# Substitutions in a minibinder against a Solirubrobacter KTSC domain-containing protein

The target was a KTSC domain-containing protein from Solirubrobacter, represented by this sequence: MKRVEWQPCSSAAIDRYRYRAGALEIVFADSDEYYTFPCSEMLYEEFLVAPSKGRFVNGVLKPHAETLGWTPTPKPL

The starting design was a 70-residue minibinder: MKKLSPKDRKRAEILLKYYEVDPGDFEKYYDKFEEAMEELGLGEISVEDAMLLVIRFARVMQRMKEALNN

The predicted pose of the binder on its target:
Amino acid sequence: MKRVEWQPCSSAAIDRYRYRAGALEIVFADSDEYYTFPCSEMLYEEFLVAPSKGRFVNGVLKPHAETLGWTPTPKPL
Amino acid sequence: MKKLSPKDRKRAEILLKYYEVDPGDFEKYYDKFEEAMEELGLGEISVEDAMLLVIRFARVMQRMKEALNN
């Protein structure tokens, strides 16, 4: 299995992220936890080019997870 | 949108709201997109990916209309 490294983020709201296995993992600013969002590769591409990644999380990723019955639960780094 | 499950319709609504795409335009383009994919034999694409592609198209069309009309 290929190791996927955390990607740094210039967003004020997001410290770093990592995409693997149909999921986007996000560490929010000032946090020692990460959240996992279900996310297709094409939706991940939308995240990468979003003008505001924080707005994308709140407007797309969180509601999308809810439609799938997914409750994002923080996990320790 | 005629063939979208209730969950897929809800997901489409999320994307339409975020990207500010008219639901009527999306429905027309989505139906045409599915027809074109079948005609061209381009096969299997997930419903979510199809929605994203159609939304990208709708956004381009809106910007072109604005550019041409000033």

In the starting complex, binder helix 1 lay along target Arg55, Phe56, Gly59, Val60, Pro63, His64, Thr67 and Leu68. Binder helix 3 covered target Met42 and Leu43 and reached the neighboring acidic residues Glu45 and Glu46.

All structures and effects on binding described here came from computation, not experiment. Each variant was built from and compared with the best design so far, called the parent sequence. Substitutions were always in the binder.

## Tyr18 to Trp, Leu52 to Tyr and Arg56 to Asn

Tyr18, in helix 1, rested on target Arg55, Phe56, Gly59 and Val60. In helix 3, Leu52 touched target Met42 and Leu43, while Arg56 lay against target Met42 and formed salt bridges with Glu45 and Glu46.

The variant ranked far worse and could not be placed reliably on the target. Larger rings may have crowded the interface, and neutral Asn cannot form salt bridges, but these effects could not be separated.

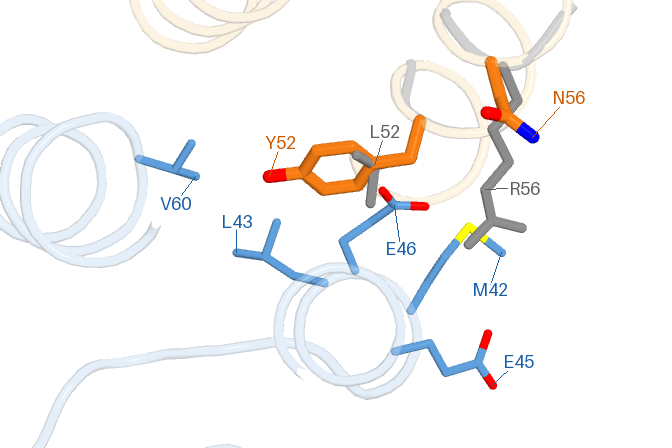
Leu52 to Tyr and Arg56 to Asn, overlaid on the parent pose near target Met42, Leu43, Glu45 and Glu46, with old side chains gray, new ones orange and target residues blue. In every panel, a dashed line is a polar contact in that particular model; the text follows the consensus of the predictions, so the two can differ.

## Tyr18 to Phe and Leu52 to Ile

One substitution removed the hydroxyl from the ring lying on target Arg55, Phe56, Gly59 and Val60. The other moved the branch point of the side chain touching target Met42 and Leu43.

The pair was predicted to be tolerated, with no clear gain, and the parent sequence was kept. Phe18 preserved the ring's contacts, and Ile52 kept its partners while also reaching target Glu46. The hydroxyl therefore seemed dispensable.

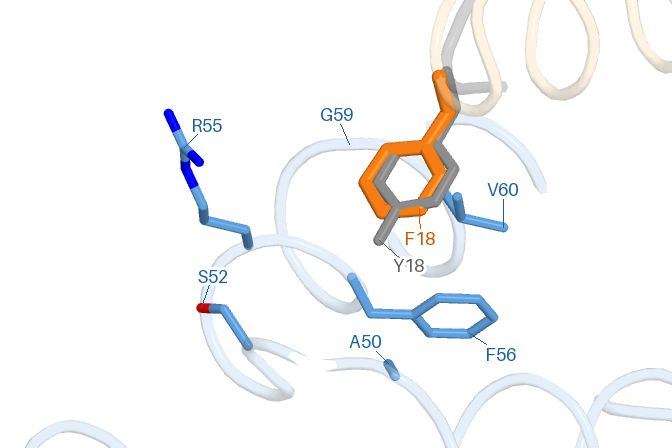
Tyr18 to Phe beside target Arg55, Phe56, Gly59 and Val60.

## Tyr18 to Val and Asp49 to Phe

Tyr18 covered the patch around target Phe56, and Asp49, in helix 3, leaned on target Met42.

Replacing them was predicted to be severely damaging, and no dependable binding arrangement emerged. Val is hydrophobic but may have been too short to cover the patch. The added bulk at position 49 could also have been responsible.

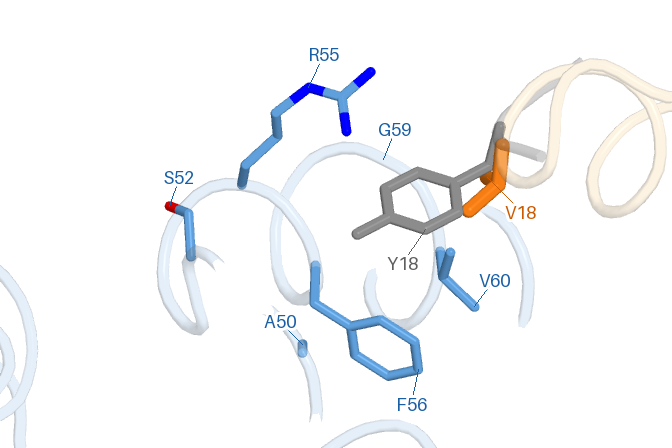
Tyr18 to Val, overlaid on the parent pose near target Arg55, Phe56, Gly59 and Val60.

## Lys7 to Phe, Tyr19 to Trp and Glu48 to Pro

In helix 1, Lys7 grazed target Thr67, and Tyr19 hydrogen-bonded to target Glu46. Glu48, in helix 3, made only faint contact with target Ser40, Leu43 and His64.

This variant was predicted to bind much more weakly. Phe7 reached target Leu68, Trp19 lay against target Glu46 and Phe56 without the hydrogen bond, and Pro48 made no lasting contact. The new packing may not have repaid the lost bond, and proline, which lacks an amide hydrogen, may have disturbed helix 3.

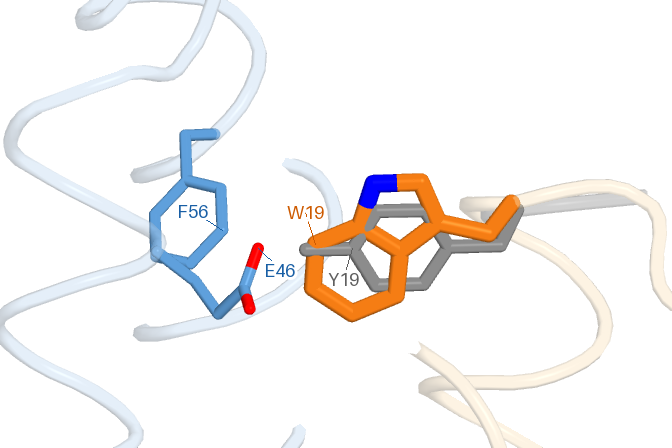
Tyr19 to Trp beside target Glu46 and Phe56.

## Tyr18 to Arg and Glu48 to Trp

The Tyr18 ring sat against target Arg55, Phe56, Gly59 and Val60, whereas Glu48 only brushed target Ser40, Leu43 and His64.

The combination ranked far worse, with no convincing model of the complex. Arg would have brought a positive charge onto a largely nonpolar patch beside target Arg55, a plausible penalty, although Trp48 may also have fitted poorly.

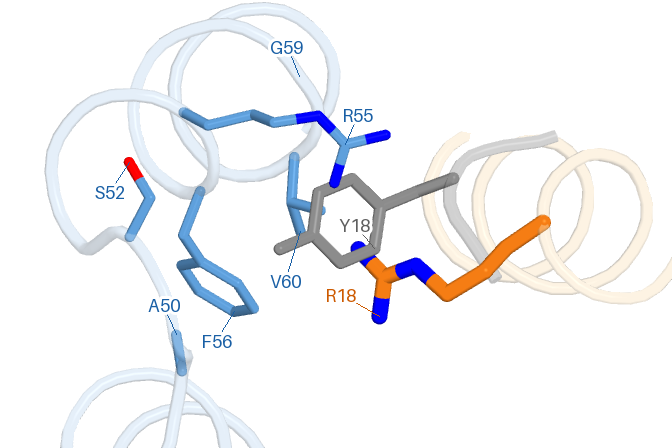
Tyr18 to Arg, overlaid on the parent pose near target Arg55, Phe56, Gly59 and Val60.

## Ala12 to Leu, Leu52 to Phe and Arg56 to Lys

Ala12, in helix 1, had no regular partner on the target. Leu52 touched target Met42 and Leu43, and Arg56 engaged target Met42, Glu45 and Glu46.

Together, the substitutions were predicted to weaken binding greatly. Lys56 kept the salt bridge to target Glu46 but lost Glu45 and Met42. Phe52 added contact with target Glu46, and Leu12 stayed out of the interface. Elsewhere, binder Glu48 gained a hydrogen bond to target Ser40, while binder Arg11 left target Thr67. The compact amine of Lys probably replaced the broad guanidinium of Arg poorly, though the other substitutions may have added to the loss.

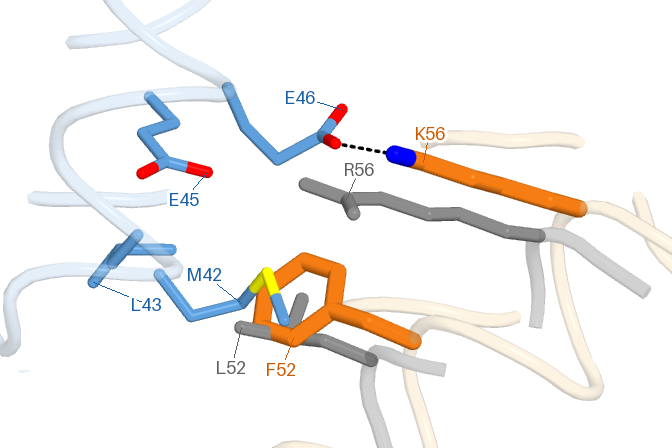
Leu52 to Phe and Arg56 to Lys beside target Met42, Leu43, Glu45 and Glu46.

## Ile14 to Gln and Arg56 to Lys

Ile14, in helix 1, rested on target Pro63, and Arg56 spanned target Met42, Glu45 and Glu46.

The variant ranked worse. Gln14 still touched target Pro63, and binder Lys7 settled against target Thr67, but Lys56 again retained only the bridge to target Glu46. This repetition suggested that charge alone was insufficient at position 56, although a polar Gln against proline could also have been costly.

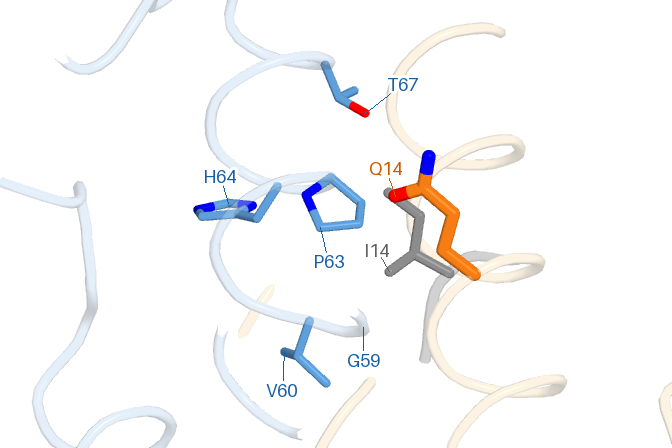
Ile14 to Gln beside target Val60, Pro63 and His64.

## Arg11 to Gln, Ile14 to Met and Leu52 to Phe

Arg11, in helix 1, stretched across target His64, Thr67 and Leu68. Ile14 met target Pro63, and Leu52 met target Met42 and Leu43.

Much weaker binding was predicted, and the binder's position became uncertain. Altering the packing of both helices at once may have spoiled the fit, but there were no reliable contacts to identify a cause.

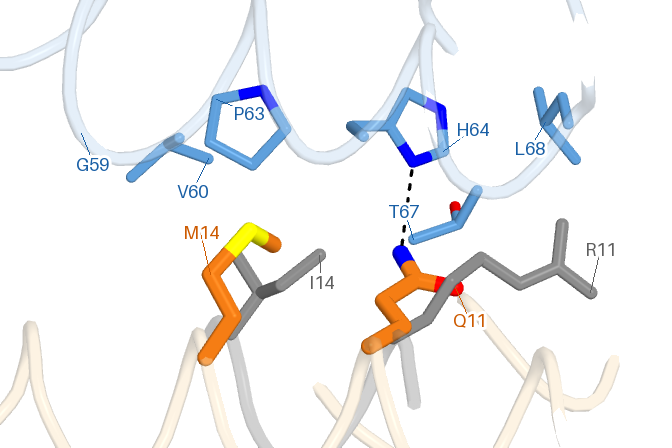
Ile14 to Met and Arg11 to Gln with target Pro63, His64, Thr67 and Leu68.

## Lys7 to Asn and Met51 to Ile

Lys7 only skimmed target Thr67, and Met51, in helix 3, made no consistent contact with the target.

The pair was predicted to be advantageous, and this variant became the parent sequence. Neither new residue engaged the target more than its predecessor. However, binder Arg11 gained hydrogen bonding to target Thr67, as did binder Glu48 to target Ser40. The benefit may thus have come indirectly, through the seating of the helices, and could not be assigned to either substitution.

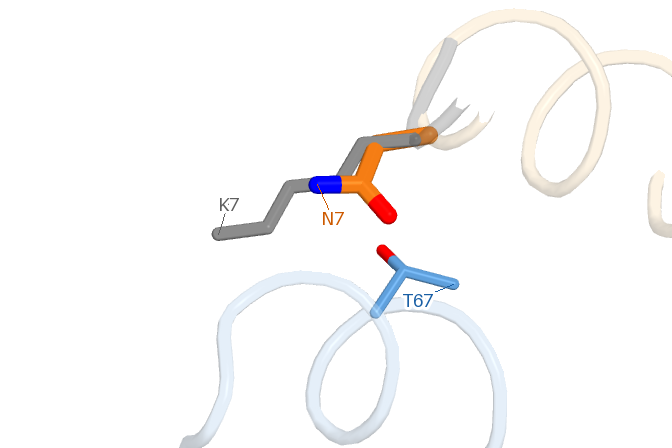
Lys7 to Asn near target Thr67.

## Glu48 to Gln and Asp49 to Arg

In the new parent sequence, Glu48 hydrogen-bonded to target Ser40, and Asp49 touched target Met42.

These substitutions were predicted to weaken binding. Arg49 still reached target Met42, but Gln48 no longer held on to the target. The lost hydrogen bond or the shift toward positive charge on helix 3 could have accounted for the decline.

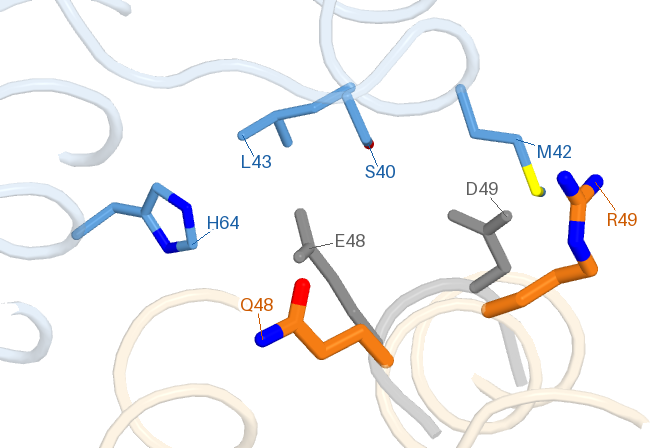
Asp49 to Arg and Glu48 to Gln near target Ser40, Met42, Leu43 and His64.

## Tyr18 to Glu and Tyr19 to His

Tyr18 now lay on target Phe56, Gly59 and Val60, while Tyr19 hydrogen-bonded to target Glu46.

The variant ranked far worse and had no well-defined place on the target. Burying a carboxylate against nonpolar residues was probably unfavorable, and the shorter His19 may have fallen short of target Glu46.

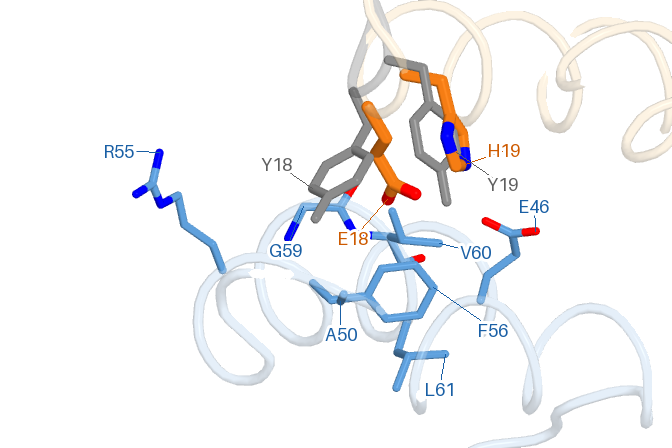
Tyr18 to Glu and Tyr19 to His, overlaid on the parent pose near target Glu46, Phe56, Gly59 and Val60.

## Glu48 to Gln and Leu52 to Phe

Glu48 shared a hydrogen bond with target Ser40, close to where Leu52 sat on target Met42 and Leu43.

This design was predicted to bind more weakly. Gln48 again lost the hydrogen bond, although Phe52 extended to target Glu46 and binder Ile14 gained contact with target Val60. Every variant with a ring at position 52 had ranked worse, suggesting limited room there, but each had also carried other substitutions.

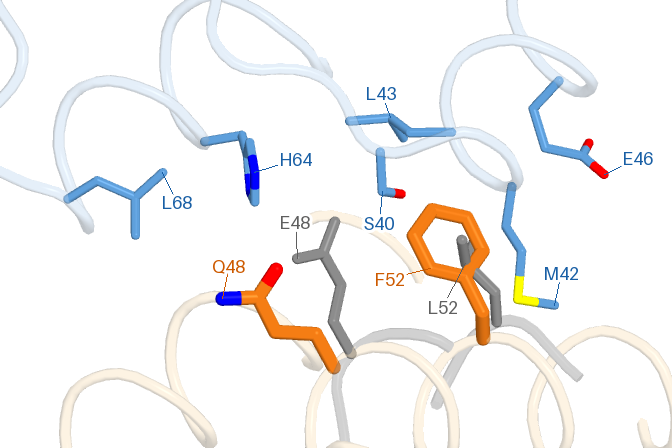
Leu52 to Phe and Glu48 to Gln near target Ser40, Met42, Leu43 and Glu46.

## Tyr18 to His and Tyr19 to His

These tyrosines supplied, respectively, the packing against target Phe56, Gly59 and Val60 and the hydrogen bond to target Glu46.

The double substitution was predicted to be highly damaging, leaving no trustworthy bound structure. His is aromatic but smaller and more polar than Phe, so position 18 may have needed a hydrophobic ring. A loss at position 19 was also possible.

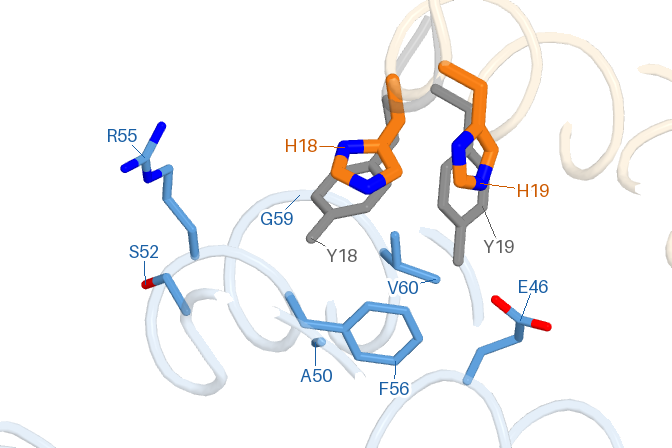
Tyr18 to His and Tyr19 to His, overlaid on the parent pose near target Glu46, Phe56, Gly59 and Val60.

## Arg11 to Phe and Leu52 to Ile

Arg11 lay against target Thr67 and hydrogen-bonded to it, including to its backbone. Leu52 touched target Met42 and Leu43.

The variant was predicted to bind more tightly and became the parent sequence. Phe11 rested on target Leu43 and His64, and Ile52 kept the leucine's partners. Binder Lys10 gained contact with target Thr67, and binder Ile14 with target Val60, while binder Glu48 lost its bond to target Ser40. Since Ile52 had earlier appeared in a neutral variant, Phe11 was the likelier contributor, perhaps by burying nonpolar surface, but it was never tested alone.

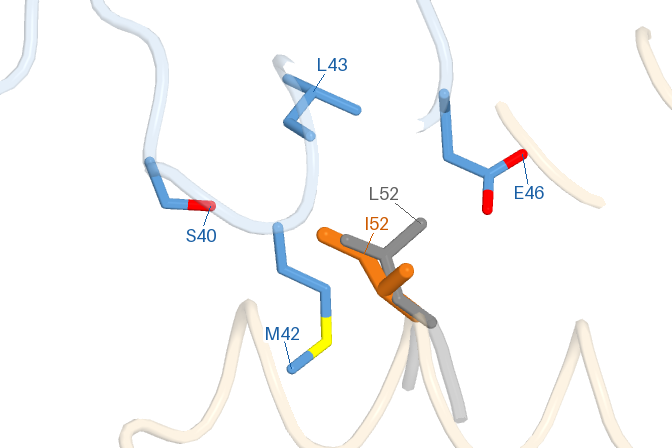
Leu52 to Ile beside target Ser40, Met42, Leu43 and Glu46.

## Lys32 to Met, Glu44 to Gly and Ala50 to Ser

Lys32 sat in helix 2, Glu44 in a loop and Ala50 in helix 3, all without sustained contact with the target.

The variant ranked better, and all three substitutions were carried forward. The new residues also stayed out of the interface, so contacts did not explain the gain. An effect on the binder's own fold was one possibility.

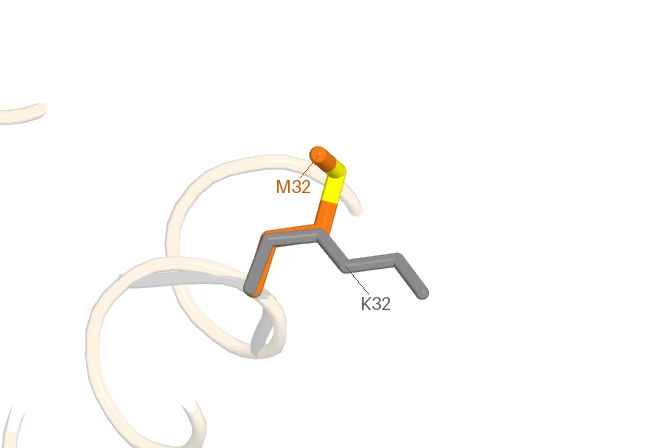
Lys32 to Met, with no target residue near enough to be drawn.

## Lys17 to Asn and Val21 to Leu

Neither Lys17, in helix 1, nor Val21, in the following loop, consistently touched the target.

The pair was predicted to be tolerated, ranking about level with the parent sequence, which was retained. Asn17 and Leu21 likewise found no lasting partner on the target, which probably explained the indifference.

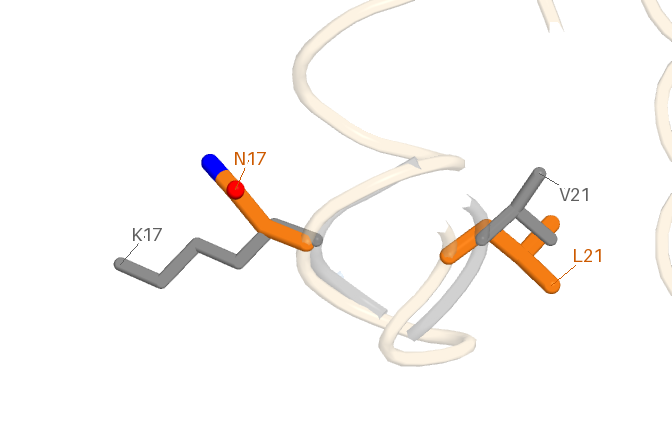
Lys17 to Asn and Val21 to Leu, with no target residue close enough to show.

## The final design and the target's preferences

The best design overall had this sequence: MKKLSPNDRKFAEILLKYYEVDPGDFEKYYDMFEEAMEELGLGGISVEDSIILVIRFARVMQRMKEALNN

It ranked far better than the start and combined Lys7 to Asn, Arg11 to Phe, Lys32 to Met, Glu44 to Gly, Ala50 to Ser, Met51 to Ile and Leu52 to Ile. Its interface was modelled with confidence and included hydrogen bonds from binder Glu48 to target His64 and from binder Asp49 to target Ser40.

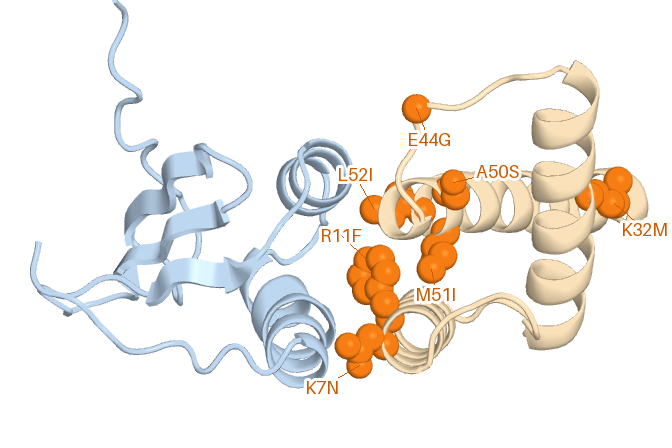
The final complex, with the target pale blue, the binder pale orange and side chains that differ from the start as orange spheres.

On binder helix 1, the predictions favored a hydrophobic face: Phe11 against target Leu43 and His64, Ile14 against target Val60 and Pro63, and Tyr or Phe at position 18 over target Phe56, Gly59 and Val60. Binder Lys10 and Leu15, never varied, added contact with target Thr67 and Val60, respectively.

On helix 3, they favored Ile or Leu at position 52 against target Met42 and Leu43, with binder Leu53 alongside, and acidic hydrogen-bond acceptors at positions 48 and 49. Target Glu45 and Glu46 were best matched by binder Arg56, with binder Tyr19 and Arg59 also engaging the latter glutamate.

The predictions disfavored variants with small, charged, strongly polar or oversized residues at binder position 18, rings at 52, or replacements for Tyr19, Glu48 or Arg56. Because substitutions always came in groups, each of these preferences remained an inference.